Student: The target is a bacterial clan AA aspartic protease: MISGFVSSHDEAIIELNVRGPGSRSLSVEAVIDTGFNRSLTLPHDQIEILGLEWRSRGQALLADGTVSVFDVYDATVDWNGEQRSLEIHEADSTPLVGMELIKGYELRIQVTEGGAVTLERLS

The starting nanobody is: QVQLQESGGGLVQAGDSLRLSCAASGRTSSTYGSGWFRQAPGKEREFVAASVRTTKYADSVKGRFTISRNNAKNTVYLQMNSLKPEDTAVYYCVALDYLMYTRNGEYAYEIYWGQGTQVTVSS

Computed backbone of the complex, before any changes:
């Protein structure tokens, strides 16, 4: 079971350990975002601190018809007592945990400041 | 991962019609949006049409081009009418996979590209 809390800004926060090459690691506070369909975003400075390996460059179509470019990196996270390999999408914002990473879990949020956030594995 | 293969390109004369087809395989579903881009010689790829929740067209093709889909065949079409020499390009089918809703109020869709098919319109 993974636990977190609802912040004073009404965001569901969890903390996770992200691992890079060698012994590099960083404890990250991330917002659970059910509107994000990948695993985890990190800002550029955290990607550099961890020395994450670049994997690919993706392209996204925006609502106005323009194309935006984003970079994808490889990382390992400590996830529910196990290490899990995943892709990091670079984004200049607060780290986000997406639906891909929480797939197979029940998410419970007591939506009030300081309320409990839990992720519990299904079956 | 989705794989896309275009067909139906060729050489036509100005004023003619042509229908492009795009067959999808691999990780395909009705949740992917569909679209078309094109690239004229010496130019960057440009947006032509997309169908996600709504249908959008580039101004240069509105009223002449129609995007459509046959879900039973996992196939996307681009009907191109009243073709002009400036429509000459390699046409790329795209699958559009929801990525995130941005904090700026925009939907972003990751683009998966097809192989491209040549359309040549002679005057």
């Amino acid at each position: 079971m993974i636990s977190g809390f609802v912040s004073s800004h009404d965001e569901a926060i969890i903390e996770l350990n992200v691992r890079g090459p060698g012994s590099r690691s960083l404890s990250v506070e991330a917002v659970i975002d059910t509107g994000f369909n990948r695993s985890l975003t990190l800002p550029h400075d955290q990607i550099e601190i961890l020395g994450l390996e670049w994997r690919s460059r993706g392209q996204a179509l925006l609502a106005d018809g323009t194309v935006s470019v984003f970079d994808v990196y490889d990382a390992t996270v400590d996830w529910n007592g196990e290490q899990r390999s995943l892709e990091i999408h670079e984004a200049d914002s607060t780290p986000l945990v997406g639906m891909e990473l929480i797939k197979g879990y029940e998410l419970r949020i007591q939506v009030t400041e300081g309320g409990a956030v839990t992720l519990e594995r299904l079956s | 991962q989705v794989q896309l293969q275009e067909s139906g390109g060729g050489l036509v004369q100005a004023g003619d019609s042509l229908r492009l087809s795009c067959a999808a395989s691999g990780r395909t579903s009705s949740t992917y949006g569909s679209g078309w881009f094109r690239q004229a010689p010496g130019k960057e790829r440009e947006f032509v049409a997309a169908s996600v929740r709504t249908t959008k067209y580039a101004d240069s093709v509105k009223g002449r081009f129609t995007i459509s889909r046959n879900n039973a065949k996992n196939t996307v079409y681009l009907q191109m009418n009243s073709l002009k020499p400036e429509d000459t390009a390699v046409y790329y089918c795209v699958a559009l996979d929801y990525l995130m809703y941005t904090r700026n109020g925009e939907y972003a869709y990751e683009i998966y590209w097809g192989q491209g098919t040549q359309v040549t319109v002679s005057s």

How does it sit?

Tutor: Every structure and outcome here is computed, not measured in an assay. Numbering runs sequentially along each chain. The binder's CDR3 loop supplies most of the interface. Its Tyr107, Tyr109 and Ile111 form backbone hydrogen bonds with target Ala63, Leu61 and Gln59, while its Leu99 and Tyr101 do likewise with target Asn37 and Gly35. Binder Asp97 and Glu110 form salt bridges with target Arg38.

Student: The first candidate has Y98L and I111H. Tyr98 hydrogen-bonds to target Gly35 and touches Asn37; Ile111 rests against target Gln59, Ala60, Leu61 and Val67. What happens?

Tutor: Predicted binding is far weaker, and no reliable pose emerges. Polar histidine may suit that largely nonpolar patch poorly, though either substitution could be responsible.

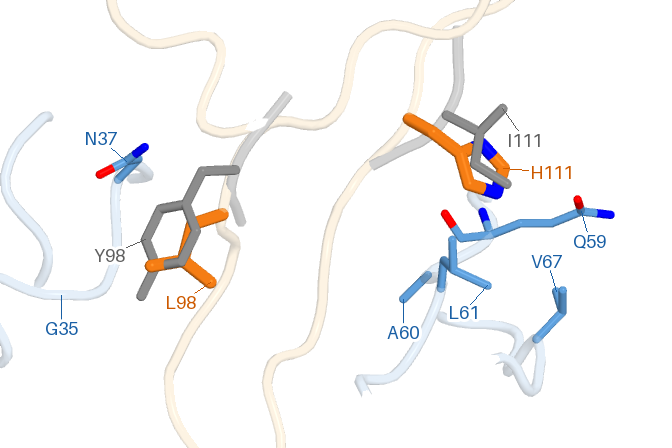
I111H and Y98L near target Leu61, Val67 and Gly35, with old side chains gray, new ones orange and target residues blue. Dashes in these pictures mark polar contacts in a single prediction; the text goes by what most predictions agree on, which may be fewer bonds.

Student: What about L99I and A108P? Leu99 lies against target Arg38 and Phe70, and Ala108 grazes target Leu61 and Leu62.

Tutor: The pair is predicted to impair binding severely, leaving the nanobody's placement uncertain. A branched isoleucine or rigid proline could distort the backbone pairing.

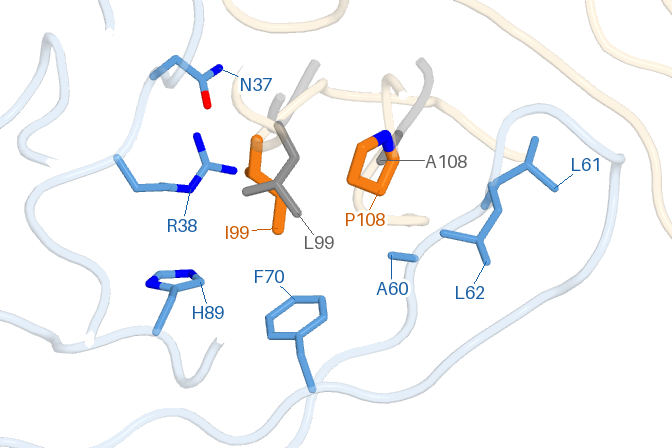
L99I and A108P with target Asn37, Arg38, Leu62 and Phe70.

Student: And Y98R with E110D? Tyr98 meets target Gly35 and Asn37; Glu110 meets target Arg38 and Phe70.

Tutor: The modelled interaction gets much weaker, with no trustworthy structure. Adding positive charge near target Arg38 while shortening its acidic partner plausibly hurts.

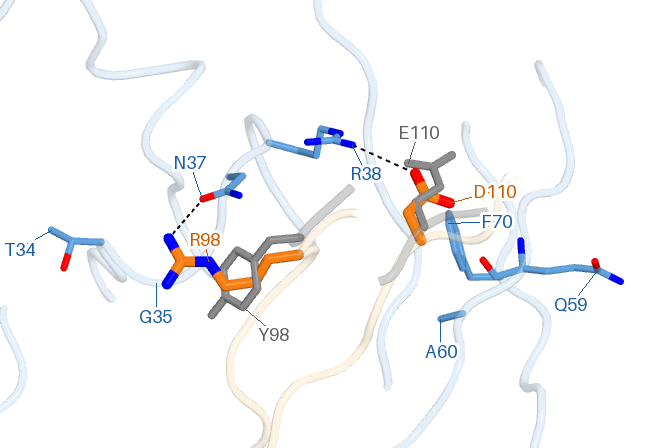
Y98R and E110D around target Asn37, Arg38 and Phe70.

Student: Next come S34G, D97E, Y98F and E106S. Ser34 has no stable contact, Asp97 pairs with target Arg38, Tyr98 bonds to target Gly35, and Glu106 touches target Ala63 near Asp64.

Tutor: Together they are predicted to improve binding, and this becomes the baseline. Glu97 keeps the salt bridge, Phe98 touches target Asn37 without the Gly35 bond, and Ser106 skims target Ala63. Binder Arg103 loses its bridge to target Glu11. Relieving repulsion from target Asp64 may help, but no substitution is isolated.

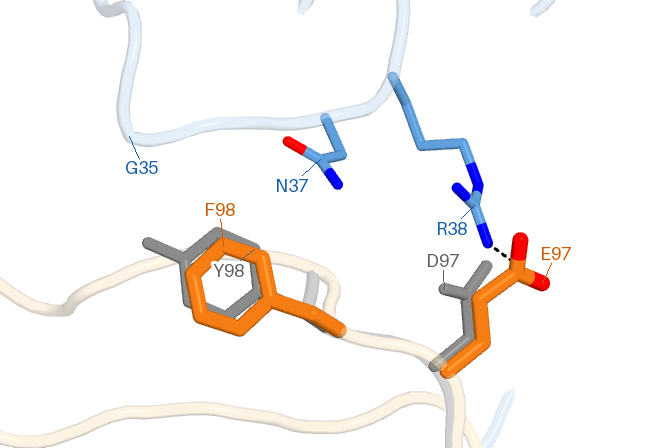
Y98F and D97E beside target Gly35, Asn37 and Arg38.

Student: How about F98W and S106P, where Phe98 touches target Asn37 and Ser106 skims target Ala63?

Tutor: They are predicted to diminish binding greatly. Trp98 bonds to target Gly35 and Asn37, and Pro106 rests on target Ala63, but binder Tyr101 loses its backbone bond and Leu99 leaves target Arg38. The local gains seem to cost the neighbours their fit.

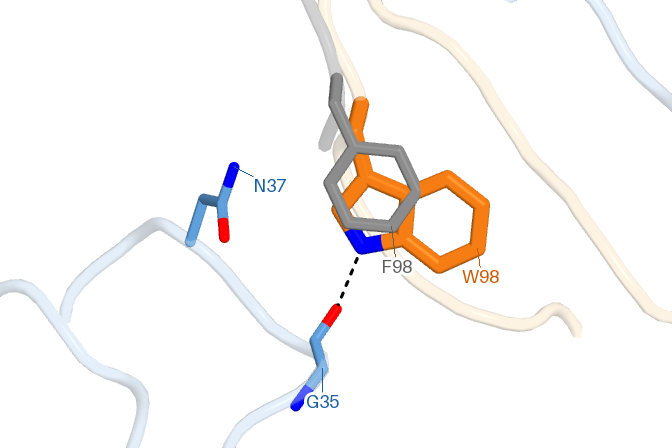
F98W beside target Gly35 and Asn37.

Student: What of K56E and L96M? Lys56 contacts target Ala63 and Asp64, and Leu96 contacts target Leu61.

Tutor: Predicted binding is much weaker. Glu56 disengages, Met96 only brushes target Leu61, and binder Phe47 loses its contacts. An acid near target Asp64 probably brings repulsion, compounded by looser packing.

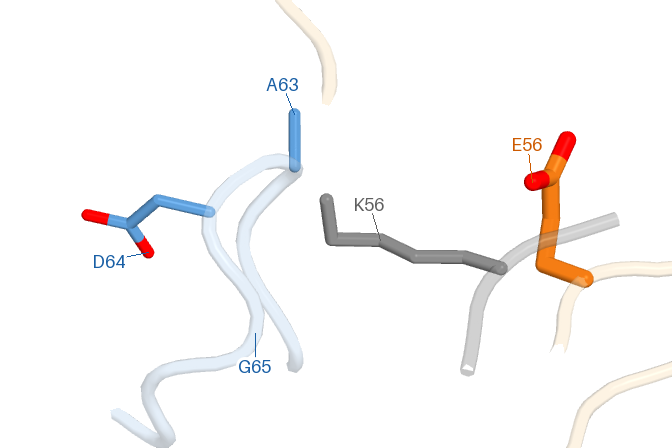
K56E near target Ala63, Asp64 and Gly65.

Student: And E97Y with Y107I? Glu97 bridges to target Arg38; Tyr107 bonds to and leans on target Ala63.

Tutor: These are predicted to weaken binding sharply. The bridge and backbone bond vanish, and framework Phe37 and Phe47 pull away from the target, suggesting a broadly loosened grip.

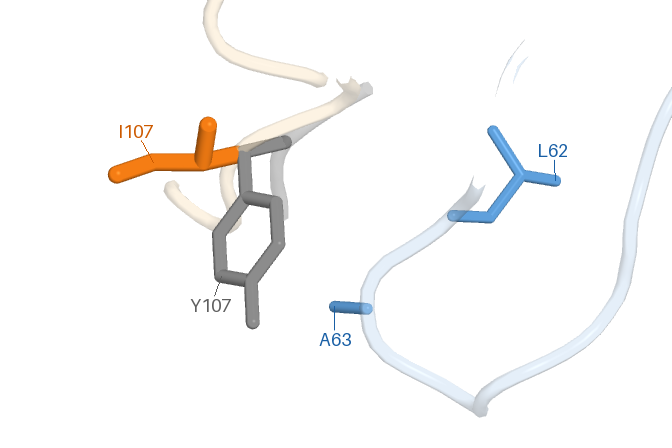
Y107I beside target Leu62 and Ala63.

Student: Consider L99M and Y109P. Leu99 and Tyr109 pair with the backbone of target Asn37 and Leu61, and Leu99 also touches target Arg38 and Phe70.

Tutor: The modelled interaction gets weaker. Those backbone bonds persist, but the pose shifts, costing binder Glu97 its bridge and Tyr101 and Tyr107 their backbone bonds. Met99 also lacks leucine's packing, which may help position the loop.

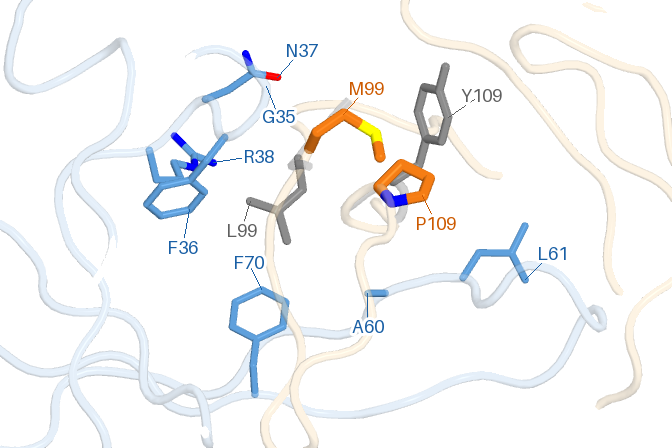
L99M and Y109P with target Asn37, Arg38, Leu61 and Phe70.

Student: What about S29P and T31E in CDR1, where neither original residue steadily contacts the target?

Tutor: Predicted binding is stronger, and both join the baseline. Neither new residue engages the target, so contacts do not explain the gain.

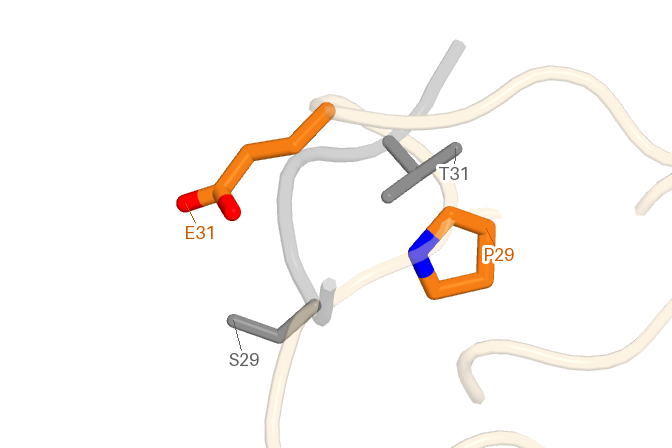
S29P and T31E, with the old binder overlaid on the new pose and no target residue close enough to draw.

Student: Then Y107V and E110L? Tyr107 lies against target Ala63, and Glu110 bridges to target Arg38 while touching Phe70.

Tutor: This candidate is predicted to impair binding heavily. Val107 keeps the backbone bond but not the packing. Leu110 still touches target Phe70 but cannot form a salt bridge. Either loss could matter.

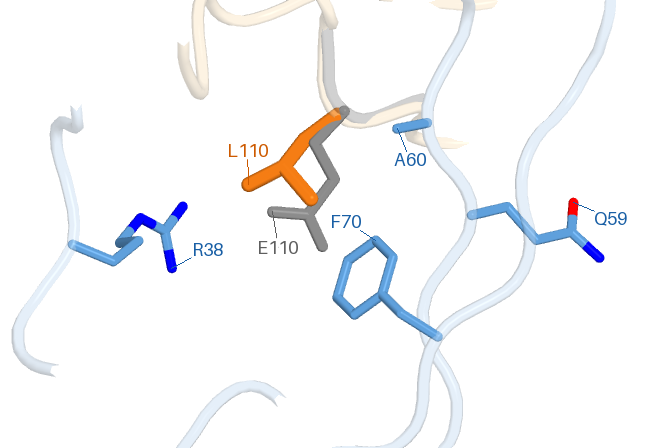
E110L near target Arg38 and Phe70.

Student: And S106T with A108V? Ser106 lightly touches target Ala63, as Ala108 does target Ala60 through Leu62.

Tutor: Predicted binding is far weaker. Thr106 and Val108 settle against target Ala63 and Leu62, but binder Tyr107, between them, loses its bond and packing. Branching so near the backbone may disturb that pairing.

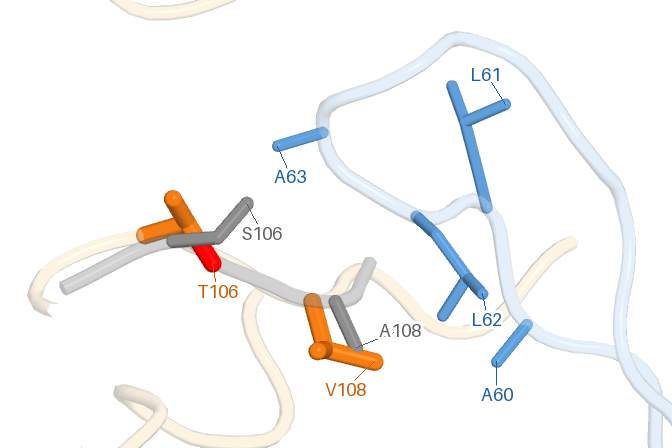
A108V and S106T along target Ala60 through Ala63.

Student: How do E97N and I111W fare? Glu97 pairs with target Arg38, and Ile111 nestles by target Leu61 and Val67.

Tutor: They are predicted to diminish binding drastically, and no dependable pose remains. Asparagine removes the charge, and tryptophan is perhaps too bulky for isoleucine's place.

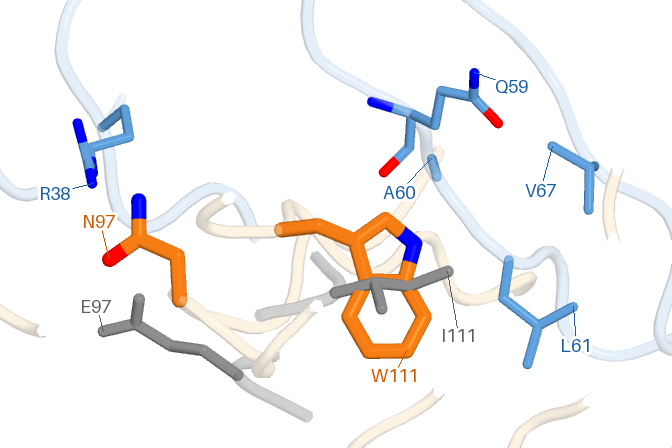
I111W and E97N with target Arg38, Gln59, Leu61 and Val67.

Student: What about A50M and A108L? Ala50 grazes target Leu61, and Ala108 grazes target Ala60 through Leu62.

Tutor: The modelled interaction gets far weaker. Met50 reaches target Leu61 and Ala63, and Leu108 reaches target Ala60 and Leu62, but binder Phe47 comes off target Leu61. The added bulk may crowd an existing fit.

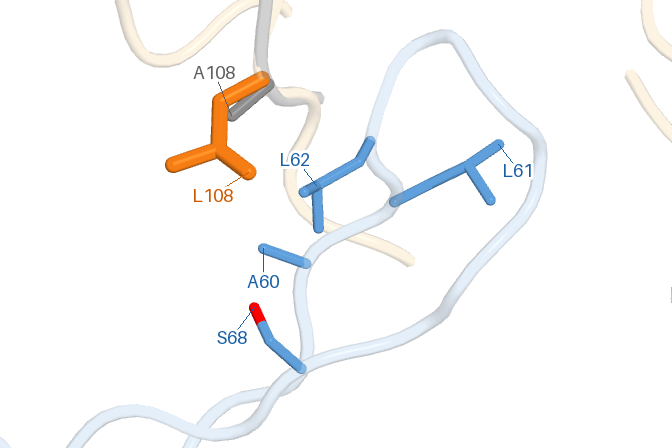
A108L beside target Ala60, Leu61 and Leu62.

Student: And A50I with E97Y, where Ala50 is near target Leu61 and Glu97 bridges to target Arg38?

Tutor: That is predicted to weaken binding. Ile50 makes no lasting contact, Tyr97 merely brushes target Arg38, and framework Phe37 and Phe47 disengage. The lost charge pairing and packing probably both contribute.

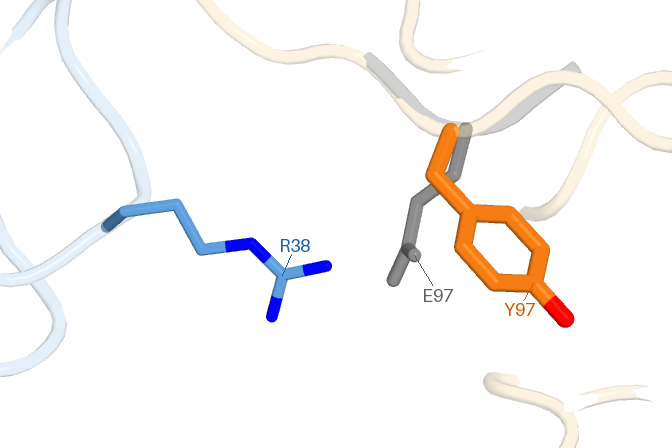
E97Y beside target Arg38.

Student: Another candidate combines F98L, L99H, M100I and Y101W. The original stretch covers target Gly35 through Arg38 and Phe70, with Met100 on target Phe36.

Tutor: Predicted binding is much weaker. Leu98 scarcely reaches target Asn37, His99 hydrogen-bonds to it, Ile100 moves to target Gly35, and Trp101 meets target Phe36, Ala60 and Phe70. Backbone pairing at binder positions 99 and 101 disappears, and the new contacts apparently cannot compensate.

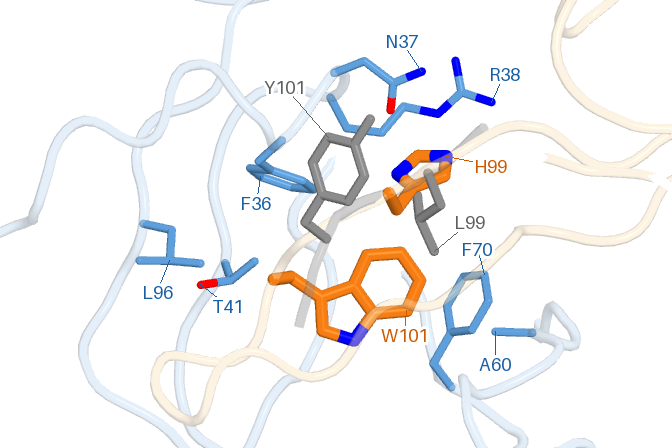
L99H and Y101W among target Phe36, Asn37, Arg38 and Phe70.

Student: What of T55I and T102L? Neither threonine holds a steady target contact.

Tutor: They are predicted to boost binding and enter the baseline. Ile55 stays uninvolved, and Leu102 just grazes target Leu62. Binder Arg103 regains its bridge to target Glu11, and Ser106 bonds to the backbone of target Ala63, so the benefit may be indirect.

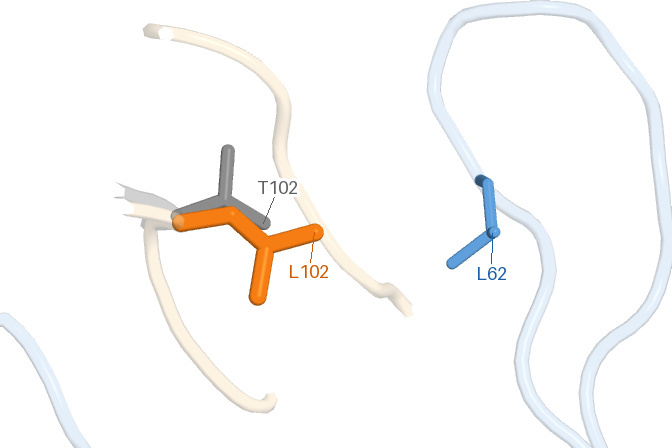
T102L near target Leu62.

Student: Which design is best overall?

Tutor: This latest baseline, whose predicted binding is far stronger than the starting design's. It carries S29P, T31E, S34G, T55I, D97E, Y98F, T102L and E106S: QVQLQESGGGLVQAGDSLRLSCAASGRTPSEYGGGWFRQAPGKEREFVAASVRTIKYADSVKGRFTISRNNAKNTVYLQMNSLKPEDTAVYYCVALEFLMYLRNGSYAYEIYWGQGTQVTVSS

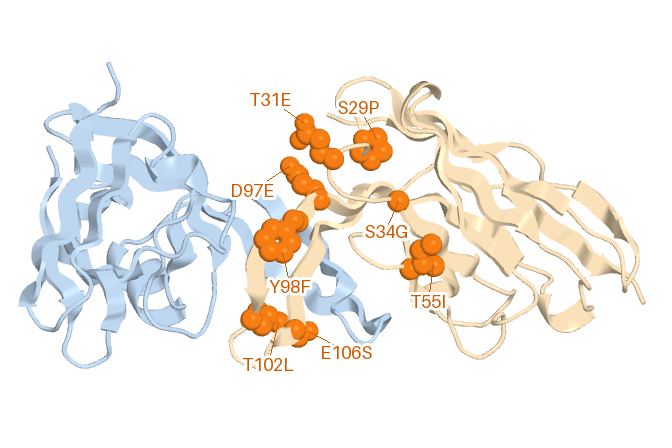
The final complex, with the target pale blue, the binder pale orange and changed side chains as orange spheres.

Student: So what does this target want from a binder?

Tutor: The predictions favor a CDR3 whose backbone pairs with target Gly35, Asn37, Gln59, Leu61 and Ala63. They favor acids at binder positions 97 and 110 for target Arg38, Arg103 for target Glu11, and Lys56 with a small, neutral residue at 106 near target Asp64.

For packing, they favor binder Phe98, Leu99 and Met100 around target Phe36 through Arg38, Tyr107 on target Ala63, and binder Ile111, Leu96, Phe37 and Phe47 over the patch formed by target Leu61 and Val67.

They disfavor removing those acids, placing negative charge near target Asp64, enlarging binder Ala50, Ala108 or Ile111, and putting proline at binder positions 106, 108 or 109. Since the substitutions come in groups, each preference is an inference, but new contacts repeatedly fail to pay off when they displace existing ones.